Engineer: The target is the viral A-type inclusion protein, or possibly one domain of it: MKQLTILLACCCLMVACNDGANESEERKDGFSETAKTPEDSLYKLVMEGHDIGMAKMGKLRGLQQQAQRSLDSLNKLSSSENKAQWQQTLMDIQEDLNYAEYSMNTWMEEFNTDSAKDNPELRLEYLRTEQDKVEKVKNNILSSIQRADSIFKK

The starting minibinder is: QFRFPRRWRRKKREFRQRYLQFLQRFLSGGNNQDWRRFQQAAYSMSDEEREQFRQQRRQLMLQQQQQQQ

A model of the two together, with the target as the first chain:
């Protein structure tokens, strides 16, 4: 199975976003505003990670059900040359899907939109930390789905 | 019914033995609720610890397959 086409779409976006977020907006010189604050940039990245992950939760739950149905059917077989190997594969998939769901739910419960809003330095540190966390959550969701799709095909 | 409190992380050896017991019941067509609740008890572990338990599951299933041959 080839992954070429997915990498092409990702590369173009990363080059456009250098660390312009380290610059505070200059006072007006008669032109329109052009730079976002570091806080705004970080918050948008946090919400982007959350939104990408949440968009996949319906499919994730469907794959959880499919993995469970497959395990139930496989467990009823009295013998099969590959039964234990398929059980392990399906349990791996189920564990990944379940953990990915847990990680998103937990992140949403713990994320505080207003944390440290009165202290700019602490606010930025909080948003940097939450960006790292939600990126891991997003990647757990996407990779769990990709693995399940590769096994279930179609 | 059995419960899995969060303090299980401080007693890894006891957790491992109970993990193996629940896995054997699941493989024998047992109750999926106990297995799912047991999986949830591992969610607070590190990525490395969760992978270690997955490898232990794989080894146990190979052992059970050999005993049933």
């Amino acid at each position: 199975m080839k992954q070429l086409t997915i990498l092409l779409a990702c590369c173009c976006l990363m080059v456009a976003c250098n660390d312009g977020a380290n610059e505070s907006e200059e006072r007006k010189d008669g032109f329109s505003e052009t730079a976002k604050t570091p806080e705004d940039s970080l918050y948008k990245l946090v919400m982007e990670g959350h939104d990408i992950g949440m968009a996949k939760m319906g499919k994730l739950r469907g794959l959880q059900q499919q993995a469970q149905r497959s395990l139930d059917s496989l467990n009823k077989l009295s013998s099969s040359e590959n039964k234990a190997q398929w059980q392990q594969t399906l349990m791996d998939i189920q564990e990944d899907l379940n953990y990915a769901e847990y990680s998103m739910n937990t992140w949403m419960e713990e994320f505080n939109t207003d944390s440290a809003k009165d202290n700019p330095e602490l606010r930025l540190e909080y948003l940097r930390t939450e960006q790292d966390k939600v990126e891991k959550v997003k990647n757990n969701i996407l990779s769990s789905i990709q693995r399940a799709d590769s096994i279930f095909k179609k | 019914q059995f419960r899995f409190p969060r303090r299980w992380r401080r007693k890894k050896r006891e957790f491992r033995q109970r993990y193996l017991q629940f896995l054997q019941r699941f493989l024998s067509g047992g109750n999926n609720q106990d297995w799912r609740r047991f999986q949830q008890a591992a969610y607070s572990m590190s990525d490395e610890e969760r992978e270690q338990f997955r490898q232990q599951r794989r080894q146990l299933m190979l052992q059970q397959q050999q005993q049933q041959q």

Analyst: All structures and effects of sequence changes here are computed predictions, not measurements.

Engineer: The first mutant changes the binder's leucine 27 to alanine, asparagine 32 to leucine and arginine 57 to histidine. What happens?

Analyst: Leu27 and Asn32 only graze the target's Gln87 and Asp72, respectively, while Arg57 lies against its Met91 and forms salt bridges with Asp92 and Glu95. Predicted binding is far weaker, with no reliable placement of the binder. Mostly neutral histidine probably cannot replace those salt bridges, though no swap is isolated.

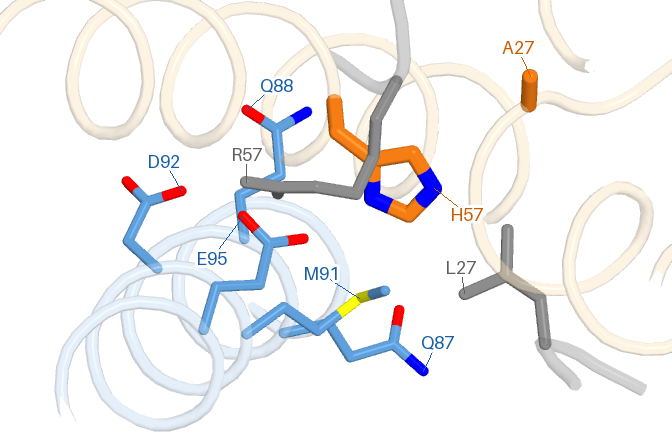
Arginine 57 to histidine and leucine 27 to alanine, laid onto the earlier pose, with old side chains gray, new ones orange and target residues, including Gln87, Asp92 and Glu95, blue. Here and below, any dashes link polar atoms that lie close in one sampled model; some don't hold up in repeat predictions, and the text doesn't count them.

Engineer: What about tyrosine 43 to glutamate?

Analyst: Tyr43 rests on the target's Asn98, Tyr99 and Tyr102. This mutant is predicted to bind far more weakly, and its pose is uncertain. A negative charge may be unwelcome on an aromatic patch near acidic residues.

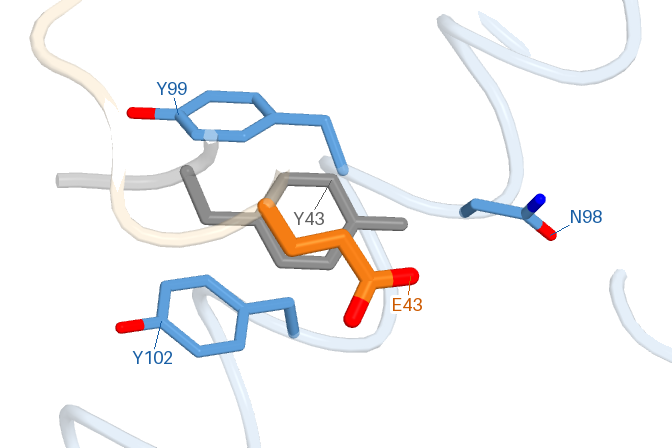
Tyrosine 43 to glutamate, with target Asn98, Tyr99 and Tyr102.

Engineer: And phenylalanine 22 to valine with arginine 58 to lysine?

Analyst: Phe22 has no stable target contact. Arg58 packs against target Gln88, makes a backbone hydrogen bond with it and forms a salt bridge with Asp92. Predicted binding is stronger, making this the running best. Lys58 preserves those contacts and Val22 adds none. Elsewhere, binder Phe26 gains a backbone hydrogen bond with target Asn75, and Leu27 reaches target Met91. The first helix may sit better, though either swap could be responsible.

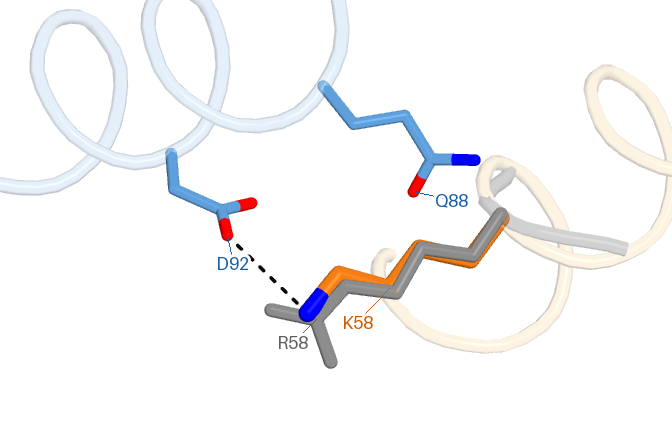
Arginine 58 to lysine, with target Gln88 and Asp92.

Engineer: From there, how does glutamine 39 to leucine fare?

Analyst: Gln39 hydrogen-bonds to the target's Gln94 and Asn98. The swap makes predicted binding far weaker. Leu39 lies against target Glu95, and binder Leu27 leaves target Met91. Leucine's side chain cannot hydrogen-bond, and in this setting apparently nothing compensates.

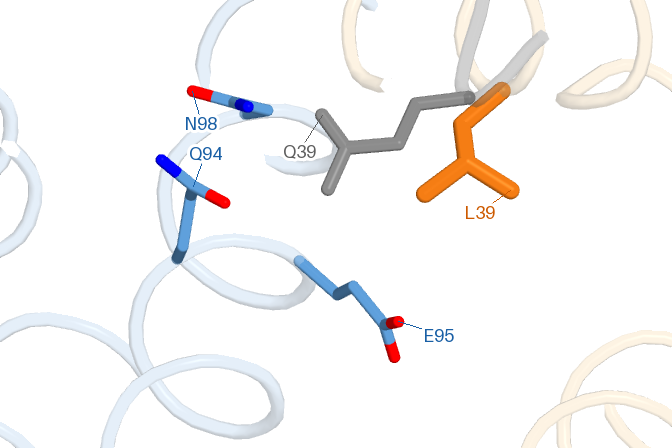
Glutamine 39 to leucine, with target Gln94, Glu95 and Asn98.

Engineer: Suppose we change that same hydrogen-bonding glutamine 39 to arginine instead?

Analyst: Predicted binding is again far weaker than for the running best. Arg39 leans on target Asn98 without either hydrogen bond, and binder Asn32 loses its bond to target Asp72. Arginine can donate hydrogen bonds, but its length may not suit this spot.

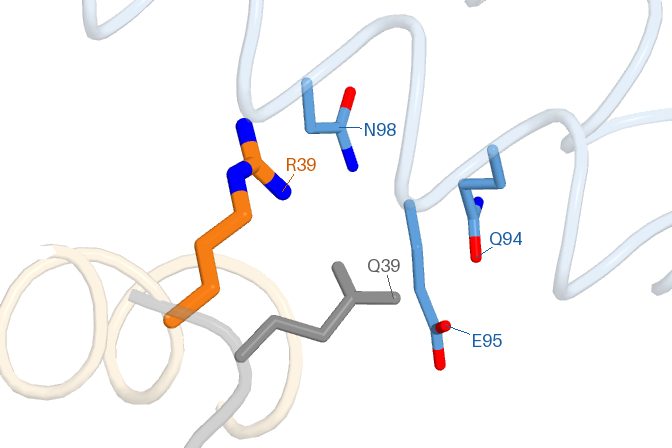
Glutamine 39 to arginine, with target Gln94, Glu95 and Asn98.

Engineer: What of phenylalanine 2 to asparagine, tryptophan 35 to phenylalanine and glutamine 39 to leucine together?

Analyst: Besides Gln39's bonds, this involves Phe2, which touches target Tyr102, and Trp35, which covers target Met91 and hydrogen-bonds to Gln94. The result is far weaker predicted binding. Asn2 and Leu39 find no lasting partners, Phe35 just brushes target Glu95, and Leu27 slips off target Met91. The combined loss of packing and hydrogen bonds is a plausible cause.

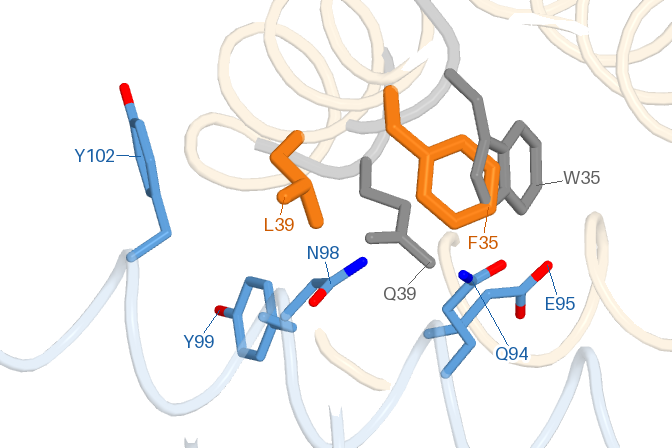
Glutamine 39 to leucine and tryptophan 35 to phenylalanine, with the old binder laid onto the new pose near target Gln94, Glu95 and Asn98.

Engineer: How about phenylalanine 26 to tyrosine, glutamine 39 to leucine and tyrosine 43 to asparagine?

Analyst: Phe26 sits against target Leu71 and Met91, with its backbone bond to Asn75. Gln39 still bonds to target Gln94 and Asn98, and Tyr43 rests on Asn98, Tyr99 and Tyr102. Predicted binding comes out stronger, so all three swaps enter the running best.

Tyr26 keeps the old contacts and adds hydrogen bonds to target Gln68 and Asp72. Leu39 packs against target Gln94, and Asn43 against Tyr99 and Tyr102. Binder Asn32 gains contact with target Gln68, while Arg50 loses its hydrogen bond to target Tyr99. The added hydroxyl at 26 is an appealing explanation, but it is not isolated. Leu39, so costly alone, evidently depends on its context.

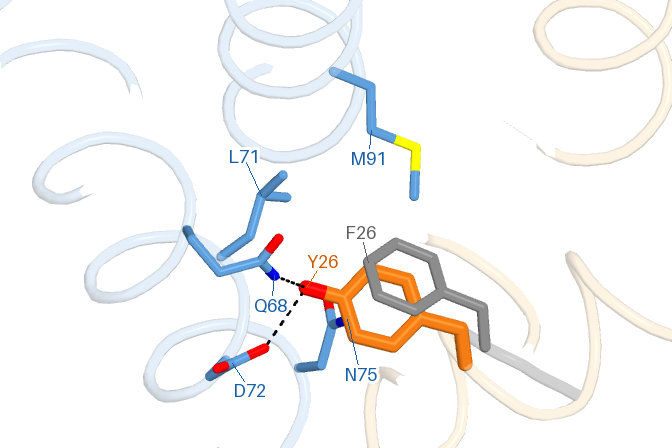
Phenylalanine 26 to tyrosine, with target Gln68, Leu71, Asp72, Asn75 and Met91.

Engineer: Next come leucine 27 to glycine, glycine 29 to aspartate and asparagine 43 to leucine. What do they do?

Analyst: Leu27 contacts target Gln87 and Met91, Gly29 skims Asn75 and Lys76, and Asn43 meets Tyr99 and Tyr102. Predicted binding weakens and the pose moves. Leu43 extends its contacts to target Ser103 and Thr106, Gly27 makes a backbone bond with Asn75, and Asp29 has no stable partner. Tyr26 loses its bonds to target Gln68, Asp72 and Asn75, which may outweigh the new contacts.

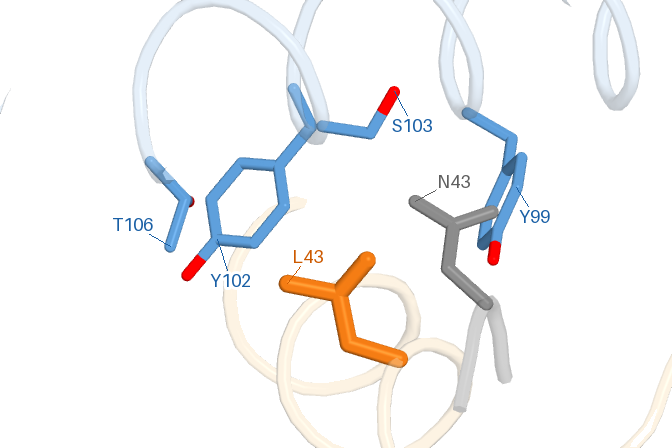
Asparagine 43 to leucine, with the old binder laid onto the new pose beside target Tyr99, Tyr102, Ser103 and Thr106.

Engineer: Does glycine 30 to glutamate matter?

Analyst: Gly30 lies in a loop with no regular target contact. Predicted binding is weaker. Glu30 makes none either, but Tyr26 loses its bond to target Asp72, and binder Asn32 and Arg36 leave target Gln68. The loop may need glycine's flexibility to position its neighbours, or the acidic target may repel the charge.

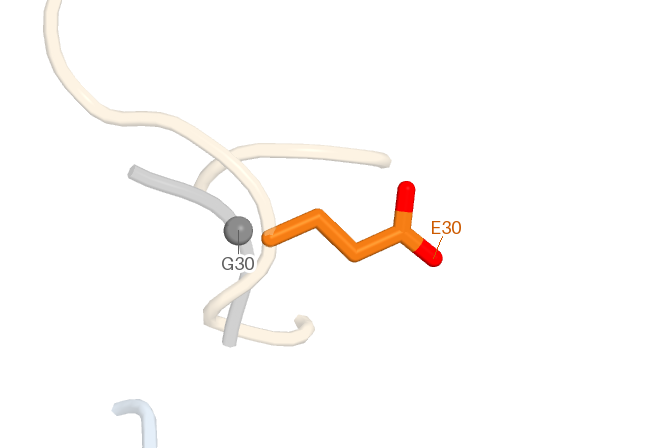
Glycine 30 to glutamate, with no target residue close enough to draw.

Engineer: And tryptophan 35 to phenylalanine by itself?

Analyst: Trp35 covers target Met91 and hydrogen-bonds to Gln94. The prediction is for weaker binding. Phe35 still touches target Met91 but lacks the ring nitrogen for that bond. Tyr26 also loses target Met91, and Leu39 trades target Gln94 for Asn98. Tryptophan's bulk and hydrogen bond probably both help.

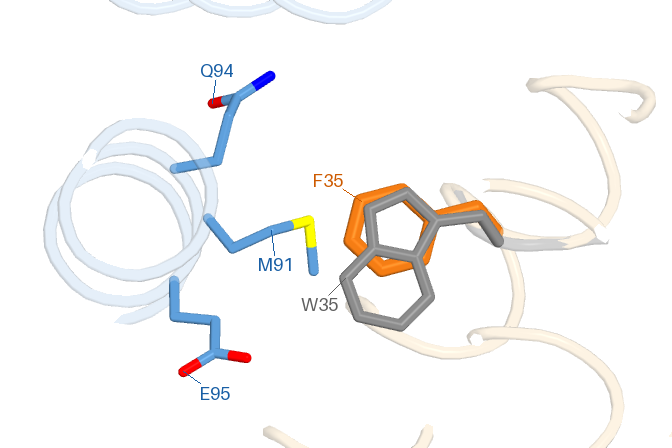
Tryptophan 35 to phenylalanine, with target Met91, Gln94 and Glu95.

Engineer: What does glutamine 65 to leucine do?

Analyst: Gln65 hardly reaches target Ala84. Predicted binding is essentially unchanged, so the running best stands. Leu65 touches target Ser80 and Glu81, but leucine probably gains little against such polar residues at the rim.

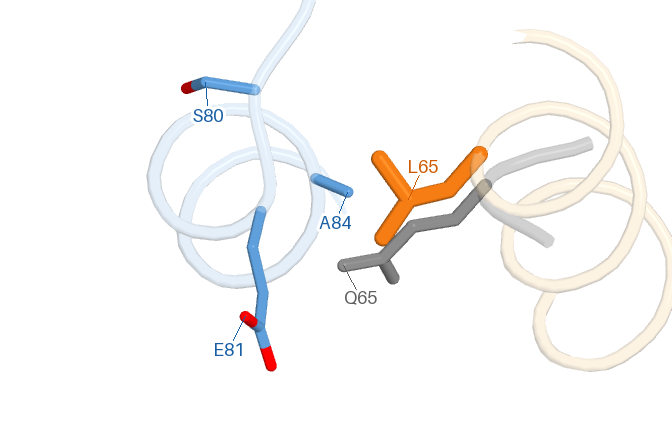
Glutamine 65 to leucine, with target Ser80, Glu81 and Ala84.

Engineer: And asparagine 43 to alanine?

Analyst: Asn43 lies against target Tyr99 and Tyr102. The swap leaves predicted binding about level and is not kept. Ala43 touches target Asn98 and Tyr102, and binder Ser44 also reaches Tyr102. A small, neutral side chain seems sufficient here.

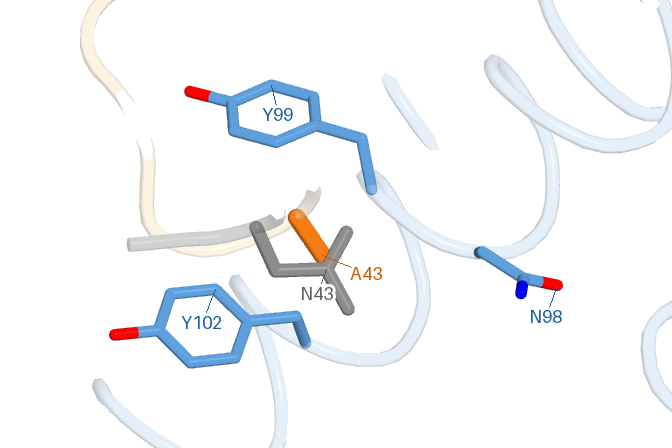
Asparagine 43 to alanine, with target Asn98, Tyr99 and Tyr102.

Engineer: What happens with alanine 42 to leucine?

Analyst: Ala42 has no consistent target contact. Predicted binding strengthens, and this mutant becomes the running best. Leu42 has no such contact either, though Leu27 gains a backbone hydrogen bond with target Gln87. Better packing within the binder is possible, but the contacts do not settle the reason.

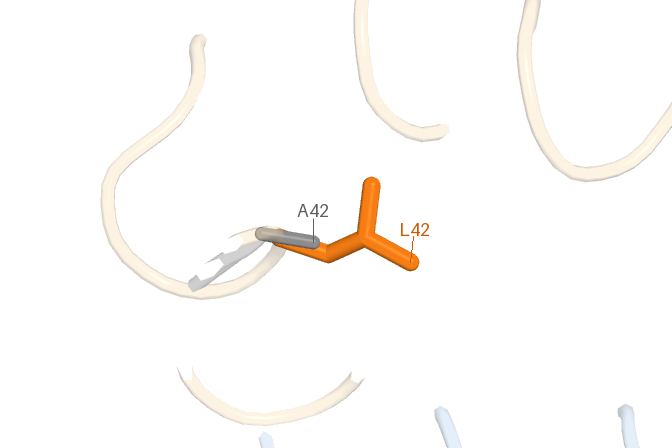
Alanine 42 to leucine, with no target residue close enough to draw.

Engineer: How do leucine 20 to glutamate, glycine 30 to glutamate and tryptophan 35 to phenylalanine fare together?

Analyst: Of these, only Trp35 steadily engages the target, at Met91 and Gln94. Predicted binding falls below that of the running best. Neither glutamate finds a partner, and Phe35 keeps only target Met91. Binder Leu23 loses target Met91, and Tyr26 loses target Leu71 and Asp72. The swaps at 30 and 35 each hurt alone, so Glu20's share is unclear.

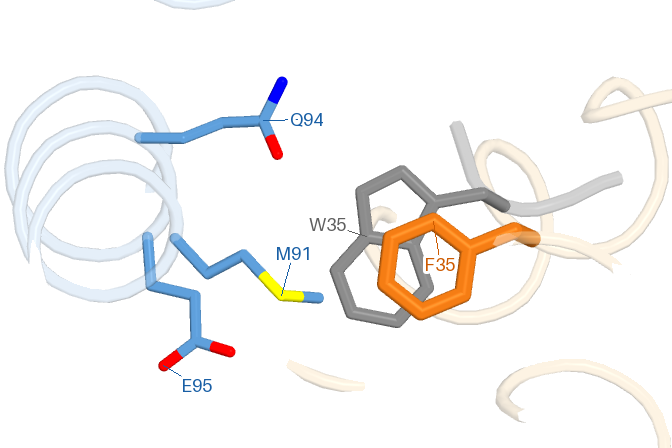
Tryptophan 35 to phenylalanine, with target Met91, Gln94 and Glu95.

Engineer: What about glycine 30 to glutamate, glutamine 52 to lysine and glutamine 65 to leucine?

Analyst: Gly30 and Gln52 have no lasting target contacts, and Gln65 grazes target Ala84. This combination is predicted to bind more weakly. Leu65 settles against Ala84, while Glu30 and Lys52 stay unengaged. Tyr26 again loses target Leu71 and Asp72, and Asn32 leaves target Gln68. Glu30 is the likeliest cause, since it does similar damage alone.

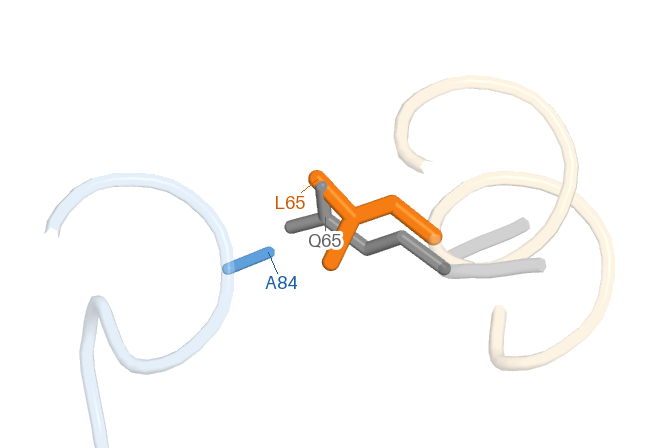
Glutamine 65 to leucine, with target Ala84.

Engineer: And leucine 23 to methionine, tyrosine 26 to methionine and lysine 58 to leucine?

Analyst: Leu23 touches target Met91. Tyr26 packs against target Leu71 and Met91 and bonds to Gln68, Asp72 and Asn75, while Lys58 contacts Gln88 and pairs with Asp92. Predicted binding is far weaker, and the binder shifts. Met23 retains target Met91, but Met26 has no stable contact, and Leu58 meets target Ala84 and Gln88 with no salt bridge. Losing both the tyrosine's network and the charge pair probably explains the drop.

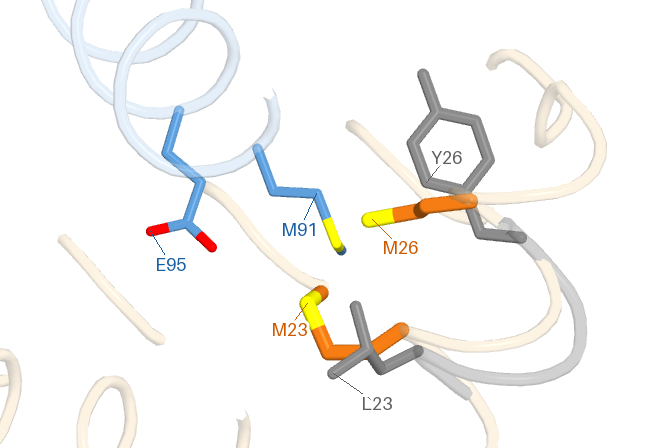
Tyrosine 26 to methionine and leucine 23 to methionine, with the old binder laid onto the new pose near target Met91 and Glu95.

Engineer: Which design is best overall?

Analyst: The one carrying Val22, Tyr26, Leu39, Leu42, Asn43 and Lys58. Its predicted binding is far stronger than the start's, with a confidently modelled interface. Its sequence is: QFRFPRRWRRKKREFRQRYLQVLQRYLSGGNNQDWRRFLQALNSMSDEEREQFRQQRKQLMLQQQQQQQ

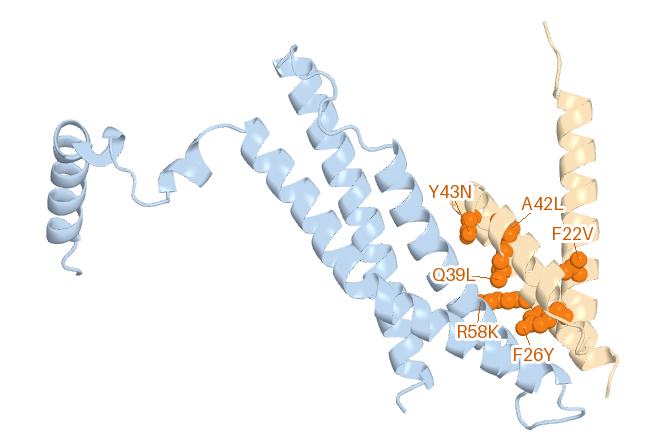
The final complex, with the target pale blue, the binder pale orange and side chains that differ from the start as orange spheres.

Engineer: So what does this target want from a binder?

Analyst: The predictions favor hydrophobic and aromatic side chains around target Met91, supplied by binder Leu23, Tyr26, Leu27 and Trp35. Those rings also offer hydrogen bonds, Tyr26 to target Gln68 and Asp72 and Trp35 to Gln94. The target's acidic Asp92, Glu95 and Asp96 suit positive charges at binder positions 54, 57 and 58, with Met61 packing nearby against target Ala84, Gln87 and Gln88.

Position 43 can be small and neutral, and Leu42 helps, apparently indirectly. Position 39 does best with glutamine in the earlier setting, and accepts leucine only alongside Tyr26 and Asn43 among these mutants. The predictions argue against glutamate at 30 or 43, arginine at 39, phenylalanine at 35, and combinations that remove Tyr26 or the salt bridges.